An antibody aimed at this site faced two kinds of chemistry at once: a helical stretch where arginines sit beside a tyrosine and a proline, and a neighbouring strand and loop that present a tryptophan among polar groups. The target was a PadR N-terminal domain-containing transcription regulator from the Terrabacteria group. Every structure here, and every gain, loss or tie, was computed rather than measured.

Target sequence: MEYCVLATIGDGEMYGLDIANGLQRRGLLTSEGTLYPLLARLRRNGLVKTSWRESSQGAPRRYYTLTESGQQSLAAFAEVWETFSASVTDTLNSTTGGTP

Starting antibody Fv: VH: EVQLQQSGPELVQPGASVKISCKTSGYSFEIDSMHWVKQSHGKSLEWIGGILIESGKASYKQSFKDKATLTVDKSSSTAYMELNSLTSEDSAVYYCATEDGDYWGQGTLVTVSA VL: DILLTQSPAILSVSPGERVSFSCRASQSIGEHLHWFQQRINGSPRLLIEYIDVRASGIPSRFSGSGSGTDFTLTINSVESEDIADYYCQQVLTWSGTFGSGTKLEIK

Predicted complex (target, then binder):
């Protein structure tokens, strides 16, 4: 789940609701109830940083961006995931290859 | 490591003004906003206002709009809160804090004597 | 405004006991709730953010739970250094509201 959040932010700067909507469109999040605790853990682990920006209502909003460590972590995951997902797919095909 | 160092205690007369400083050290350029909190003796914490460090734009709780003025000096990494027209109801400890609540100043006692 | 009601006002327990602090919001705040500790003559110290995420350096005996309007801070085994006031804060809005606090006494 954390890598899905990192990938959704990517190279951009995102308001928390936009992150939630991006995950929800991909079927990765059914509610906002788990996102903000996860974002807090990512921030404490140094993988994201936040900034406050003015809004038209005068009340600032909190935006999230990846740190350099966050970008490196995402890139490393993406490399491992390509190999791992291929192996899982191969294993599943071997298990289901004899069934109709 | 971020540290917030506030100016020392103030003993002032009714009707005077006081300006409290909050100097950041360590990772000061990573702090996007500074918040100010009032705590009267034996009472809970009350948010006064916050200031965006980069723009210098401040917003206030409605009850403090005519009482407090927030400013920032980026060159010295110091935020300020000025309290005007002091009354005994303004006697309190005042804190600066980062928006996350991770870092708090040590507090500044303001005593308004009759 | 969003009101936070903390109960009880005072908790008195023995070292090693499990203690729970209650915070109730007047309207749903989702997961936007933080917990703070304030020792006598000290500044507030962030314990837990966003319901259940411990701040840096906070011992594992502190945990949080809840959602929406009902939130709980728990100390699994109270230590003498935990004597303090405990506050919840809603962070859904920029002008976050604090609860009235619960005083923890150790006997």
């Amino acid at each position: 789940m954390e890598y899905c959040v990192l990938a959704t932010i990517g190279d951009g700067e995102m308001y928390g609701l936009d992150i939630a909507n991006g995950l929800q469109r991909r079927g990765l999040l059914t509610s906002e109830g788990t996102l903000y605790p996860l974002l807090a853990r990512l921030r404490r682990n140094g993988l994201v940083k936040t900034s406050w920006r003015e809004s038209s209502q005068g009340a600032p909003r909190r935006y999230y961006t990846l740190t350099e460590s966050g970008q490196q972590s995402l890139a490393a995951f993406a490399e491992v995931w390509e190999t791992f997902s291929a192996s899982v797919t191969d294993t599943l095909n071997s298990t289901t290859g004899g069934t109709p | 490591e971020v540290q917030l160092q506030q100016s020392g205690p103030e003993l002032v007369q009714p009707g005077a003004s006081v300006k409290i400083s909050c100097k950041t050290s360590g990772y000061s350029f990573e702090i996007d906003s500074m918040h100010w909190v009032k705590q009267s003796h034996g009472k809970s914490l009350e948010w006064i206002g916050g200031i965006l460090i980069e723009s210098g734009k401040a917003s206030y709780k409605q009850s403090f709009k005519d009482k407090a003025t927030l400013t920032v000096d980026k060159s010295s990494s110091t935020a300020y809160m000025e309290l005007n027209s002091l009354t005994s109801e303004d006697s309190a400890v005042y804190y600066c804090a980062t928006e996350d609540g991770d870092y708090w100043g040590q507090g500044t006692l303001v005593t308004v004597s009759a | 405004d969003i009101l936070l009601t903390q109960s009880p006002a005072i908790l008195s327990v023995s070292p090693g006991e499990r203690v729970s602090f209650s915070c109730r919001a007047s309207q749903s705040i989702g997961e936007h709730l933080h917990w703070f500790q304030q020792r006598i003559n000290g500044s507030p110290r962030l314990l837990i953010e966003y319901i259940d995420v411990r701040a840096s350096g906070i011992p594992s005996r502190f945990s949080g739970s809840g959602s929406g309007t009902d939130f709980t801070l728990t100390i699994n085994s109270v230590e003498s250094e935990d004597i303090a006031d405990y506050y919840c804060q809603q962070v859904l809005t920029w002008s976050g509201t604090f609860g009235s606090g619960t005083k923890l006494e150790i006997k």

Numbering is sequential along each chain, with no antibody scheme applied, and binder residues are labelled heavy or light. Each variant was built on the best design so far, the template, and compared with it.

For predicted binding to the target, light E31S in CDR-L1 was beneficial. The glutamate had rested against target Gly33, Tyr36 and Pro37. Serine gave up Tyr36 but hydrogen-bonded to the Gly33 backbone, while light Tyr50 gained a hydrogen bond to target Arg62. A hydroxyl may have suited this uncharged patch better than a carboxylate, which is costly to strip of water. This variant became the template.

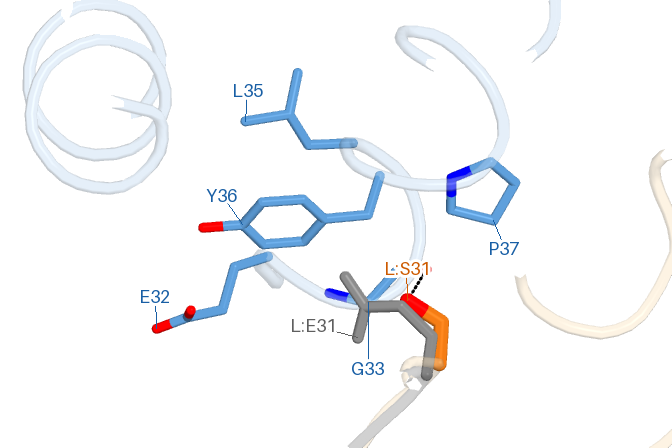
Light E31S beside target Gly33, Tyr36 and Pro37, with the old side chain gray, the new one orange and target residues blue. Each close-up shows one of several predicted models, with close polar atoms joined by dashes; only those that persist from model to model count as bonds in the text.

Versus the template, light W94V in CDR-L3 was predicted to bind about equally well. Valine still touched target Trp52 and Pro60, and heavy His35, Ser59 and Asp100 picked up contacts, so the large indole seemed dispensable. The swap was not kept.

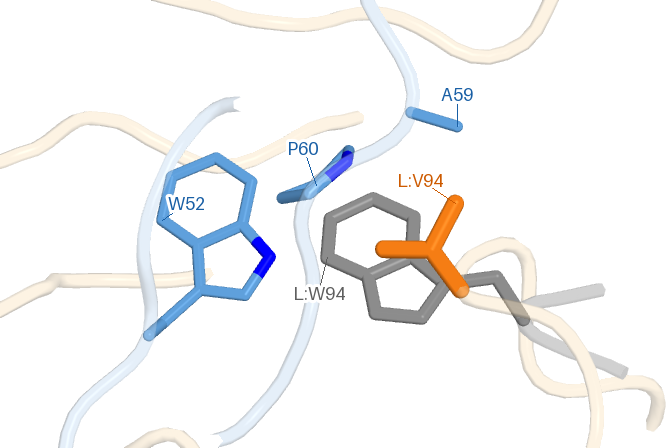
Light W94V near target Trp52 and Pro60.

Following heavy S55N, heavy D100Q and light H32W, the modelled complex was far less stable. Previously, heavy Ser55 had grazed target Glu54, heavy Asp100 in CDR-H3 had formed a salt bridge with target Arg43, and light His32 had leaned on target Tyr36. The variant could not be placed reliably, leaving its contacts unknown. Losing the charge was a plausible cause, but could not be separated from the other swaps.

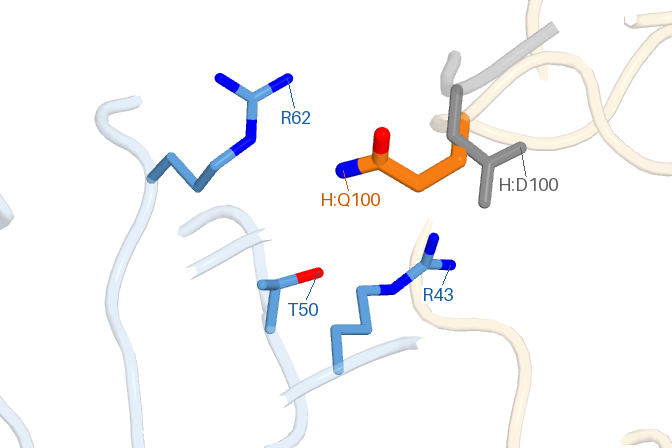
Heavy D100Q with target Arg43, Thr50 and Arg62.

Introducing light S31D, Y50A and D52Q lowered predicted binding. Light Asp31 touched only target Tyr36, losing serine's backbone hydrogen bond. In CDR-L2, light Ala50 retained target Tyr36 and Pro37 but lost Ala40 and the bond to Arg62, while light Gln52 stayed marginal. Either the missing ring or the returning acid could have contributed.

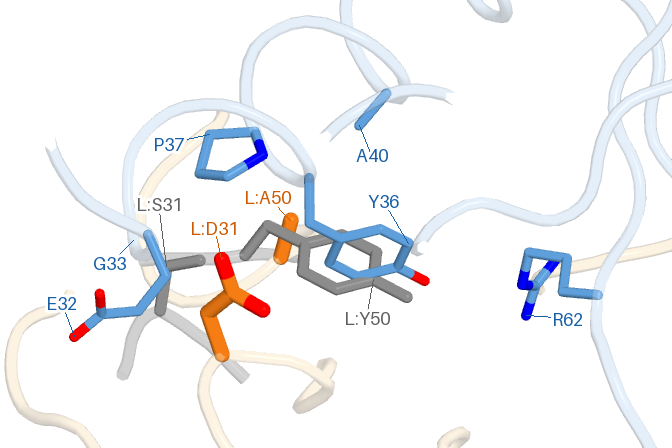
Light Y50A and S31D with target Gly33, Tyr36, Pro37, Ala40 and Arg62.

Heavy S55Y in CDR-H2 was neutral for computed binding. Serine had only brushed target Glu54, and tyrosine merely skimmed Trp52, Arg53 and Glu54. The added ring found no firm seat, and the template stood.

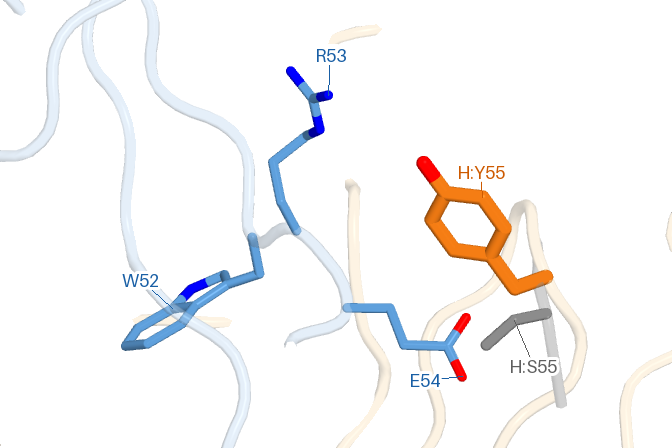
Heavy S55Y near target Trp52, Arg53 and Glu54.

Compared with the template, light E49L was predicted to bind far worse. This framework glutamate had sat against target Ala40 and formed salt bridges with Arg43 and Arg44. No trustworthy arrangement emerged with leucine. The likely problem was offering a hydrocarbon to two positive charges that had had an acidic partner.

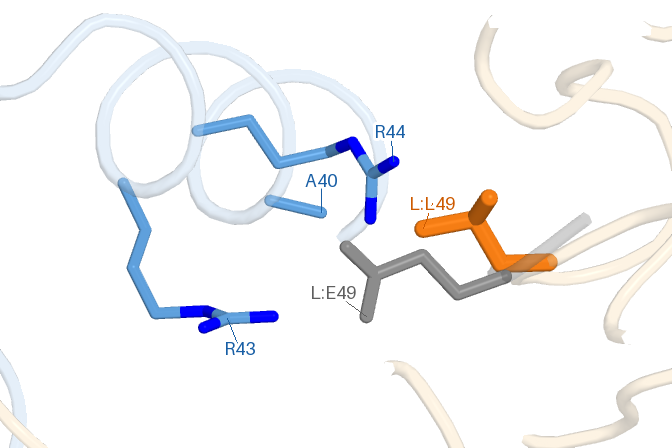
Light E49L with target Ala40, Arg43 and Arg44.

After heavy K57R in CDR-H2, the modelled complex was about as stable as before. Arginine kept lysine's contact with target Glu54 and added a salt bridge to it. The new pairing may have barely repaid the cost of displacing water, and lysine stayed.

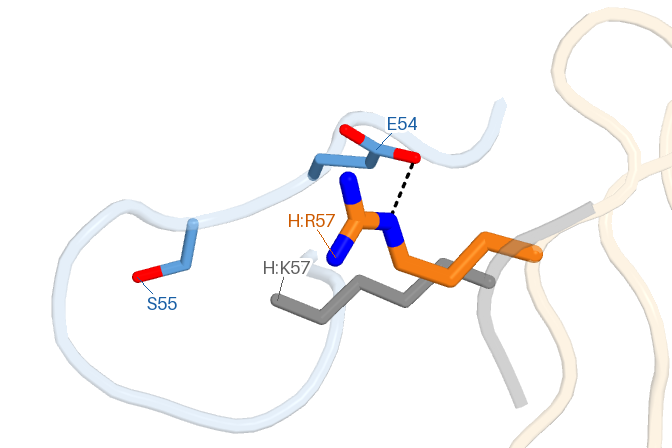
Heavy K57R beside target Glu54 and Ser55.

Introducing light D52E raised predicted binding. Aspartate had hardly reached target Pro37 and Arg41, whereas glutamate, one methylene longer, lay against the proline and formed a salt bridge with the arginine. Extra reach plausibly helped in this setting, even though heavy Glu99 lost a salt bridge to target Arg62. The swap was carried forward.

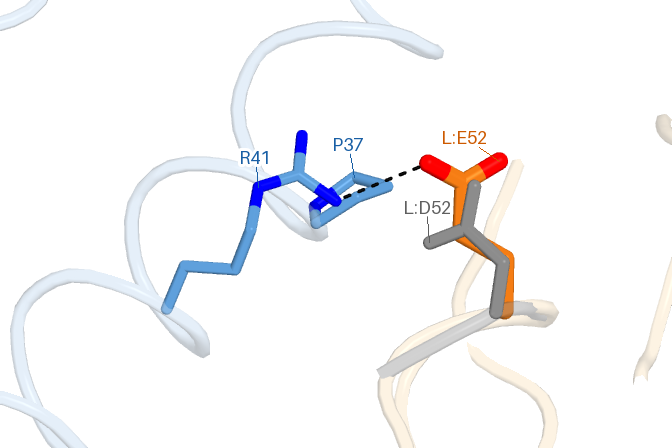
Light D52E with target Pro37 and Arg41.

For computed binding, heavy S28D, S33I and E99A together were beneficial. In CDR-H1, heavy position 28 made no lasting contact either way, but heavy Ile33 settled against target Trp52 and Pro60, where serine had only grazed the tryptophan. Heavy Ala99 in CDR-H3 kept glutamate's contact with that ring. Heavy Ile31 also took over from heavy Asp32 in touching target Ser51 and hydrogen-bonding to the Trp52 backbone. A less polar surround probably suited the indole, although no swap was tested alone. All three entered the template.

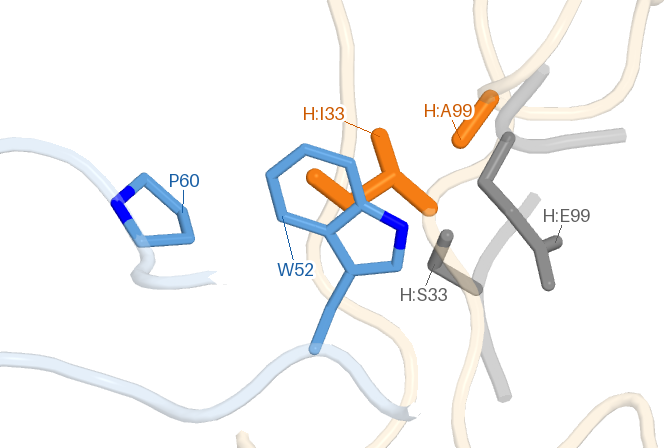
Heavy E99A and S33I with target Trp52 and Pro60.

Against this template, light S31L was expected to bind worse. Leucine touched target Gly33 and Pro37 just as serine did, and serine by now lacked its earlier hydrogen bond. The contacts did not explain the loss.

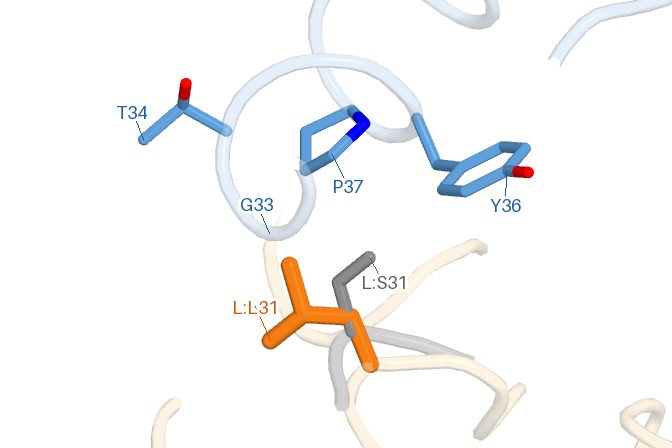
Light S31L near target Gly33, Thr34, Tyr36 and Pro37.

Following heavy L52Y, heavy E54H and light Y50W, the predicted complex was less stable. In CDR-H2, heavy Tyr52 traded leucine's contact with target Trp52 for Arg53, and heavy His54 lost the glutamate's faint contacts. Light Trp50 covered the same residues as tyrosine, while light Ser31 came away from target Gly33. The larger rings may have disturbed the fit, but no single swap could be blamed.

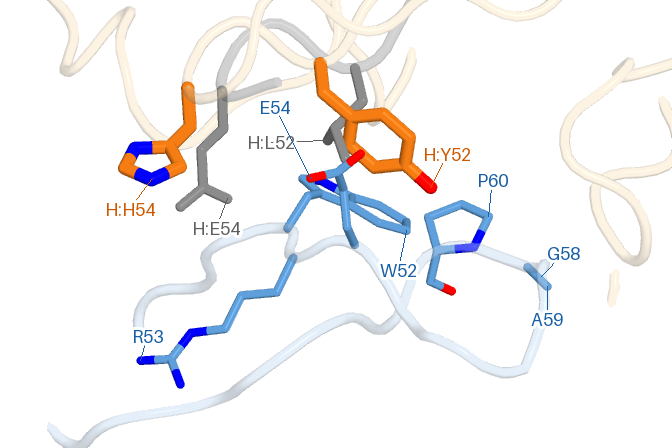
Heavy L52Y and E54H with target Trp52, Arg53, Glu54 and Pro60.

Introducing heavy I31L, heavy L52V and light S31W left predicted binding essentially intact. Heavy Leu31 preserved the backbone-to-backbone hydrogen bond with target Trp52. Heavy Val52 kept target Pro60 but exchanged Trp52 and Glu54 for Arg53. Light Trp31 added target Thr34 to serine's contacts, which argued against a simple size limit there. Gains and losses may have cancelled, and none of the swaps was retained.

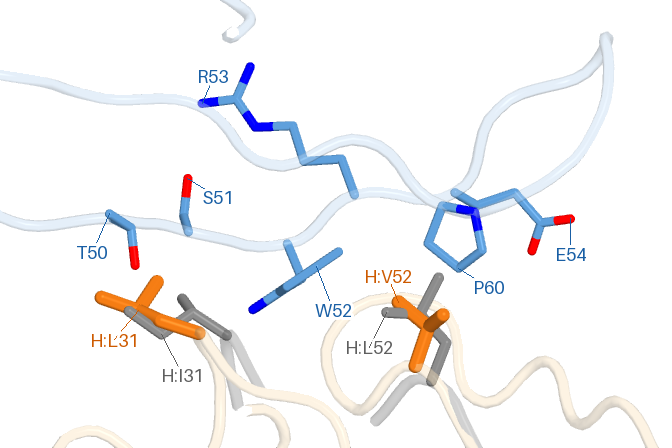
Heavy L52V and I31L beside target Ser51, Trp52, Arg53 and Pro60.

Heavy I31S with light I51V and G96V was beneficial for modelled binding. Heavy Ser31 held the same contact with target Ser51 and the same backbone bond to Trp52, and heavy Leu52 gained target Arg53. Neither light position 51 in CDR-L2 nor light position 96 in CDR-L3 engaged the target steadily, before or after. The contacts offered little explanation, though an indirect effect on loop shape was possible. This variant became the template.

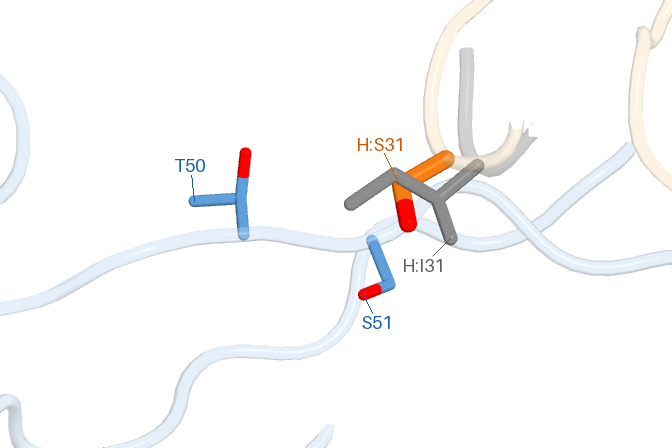
Heavy I31S next to target Thr50 and Ser51.

Versus the template, heavy D102L with light E49D and Y50S was predicted to bind worse. Heavy Leu102 in CDR-H3 lost aspartate's salt bridges to target Arg43 and Arg44. Light Asp49 kept its charge but no longer paired with target Arg44, and light Ser50 held only Pro37 of the tyrosine's target partners. Heavy Asp100 also lost its bridge to target Arg62. A new hydrogen bond from the light Arg54 backbone to target Arg44 apparently could not compensate.

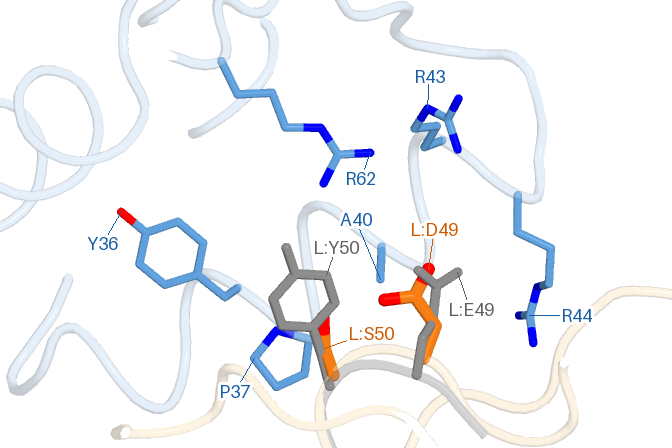
Light Y50S and E49D with target Tyr36, Pro37, Ala40, Arg43 and Arg44.

After light E52S, the computed complex was about equally stable. Serine gave up the salt bridge to target Arg41 and only skirted Pro37, so that bridge seemed unnecessary in this template, despite the earlier gain from glutamate. Glutamate stayed.

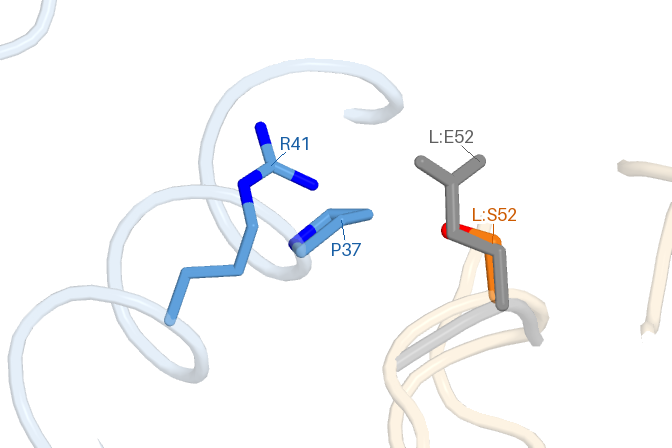
Light E52S near target Pro37 and Arg41.

Introducing heavy E54S with light S31A and E52D left expected binding about the same. Heavy position 54 remained peripheral, and light Ala31 matched serine's contacts with target Gly33 and Pro37. Light Asp52 lost target Pro37 but this time reached Arg41, suggesting that reach depended on the surroundings as well as side-chain length. The template was unchanged.

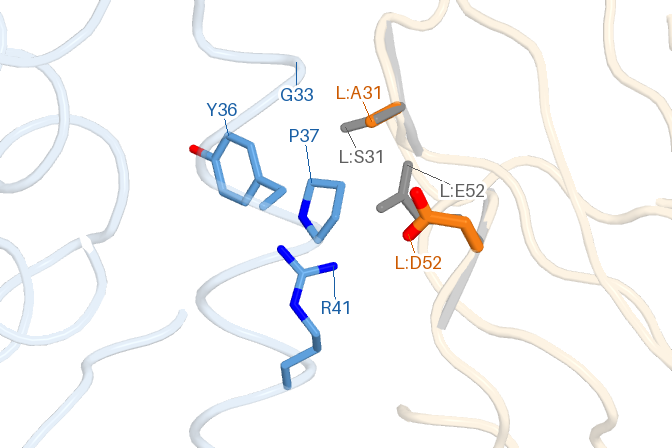
Light S31A and E52D with target Gly33, Pro37 and Arg41.

The best design overall carried heavy S28D, I31S, S33I and E99A, together with light E31S, I51V, D52E and G96V. It was predicted to bind far better than the starting antibody, and its interface was modelled with confidence.

Final sequence: VH: EVQLQQSGPELVQPGASVKISCKTSGYDFESDIMHWVKQSHGKSLEWIGGILIESGKASYKQSFKDKATLTVDKSSSTAYMELNSLTSEDSAVYYCATADGDYWGQGTLVTVSA VL: DILLTQSPAILSVSPGERVSFSCRASQSIGSHLHWFQQRINGSPRLLIEYVEVRASGIPSRFSGSGSGTDFTLTINSVESEDIADYYCQQVLTWSVTFGSGTKLEIK

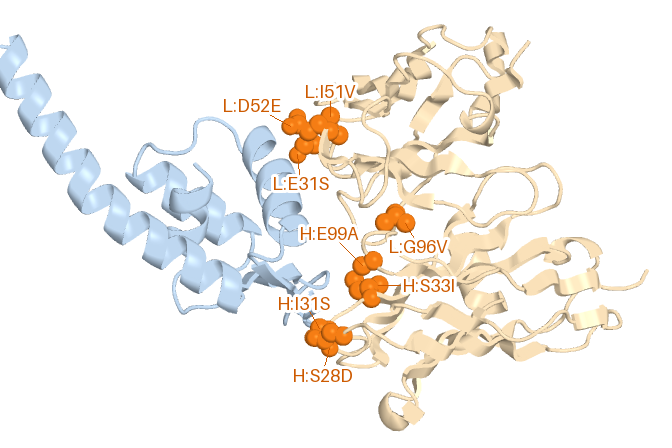
The whole final complex, with the target pale blue, the binder pale orange and side chains that differ from the start as orange spheres.

The predictions favored, first, acids facing target Arg43, Arg44 and Arg62, supplied by heavy Asp100, heavy Asp102 and light Glu49, of which only the last was tested alone. They also favored covering target Tyr36, Pro37 and Ala40 with light Tyr50, flanked by light His32 and Val53. Around target Trp52 they favored aliphatic side chains, namely heavy Ile33, Leu52 and Ala99, plus a backbone hydrogen bond from heavy position 31 that isoleucine, leucine and serine all supported.

At light position 31, serine was predicted to beat glutamate and leucine, while alanine and tryptophan were tolerated alongside other swaps. Outlying salt bridges to target Arg41 and Glu54 brought no dependable computed benefit. The changes to avoid were those that stripped acids from the central arginine cluster and, on evidence from combined swaps only, those that replaced light Tyr50 or put a large ring at heavy position 52.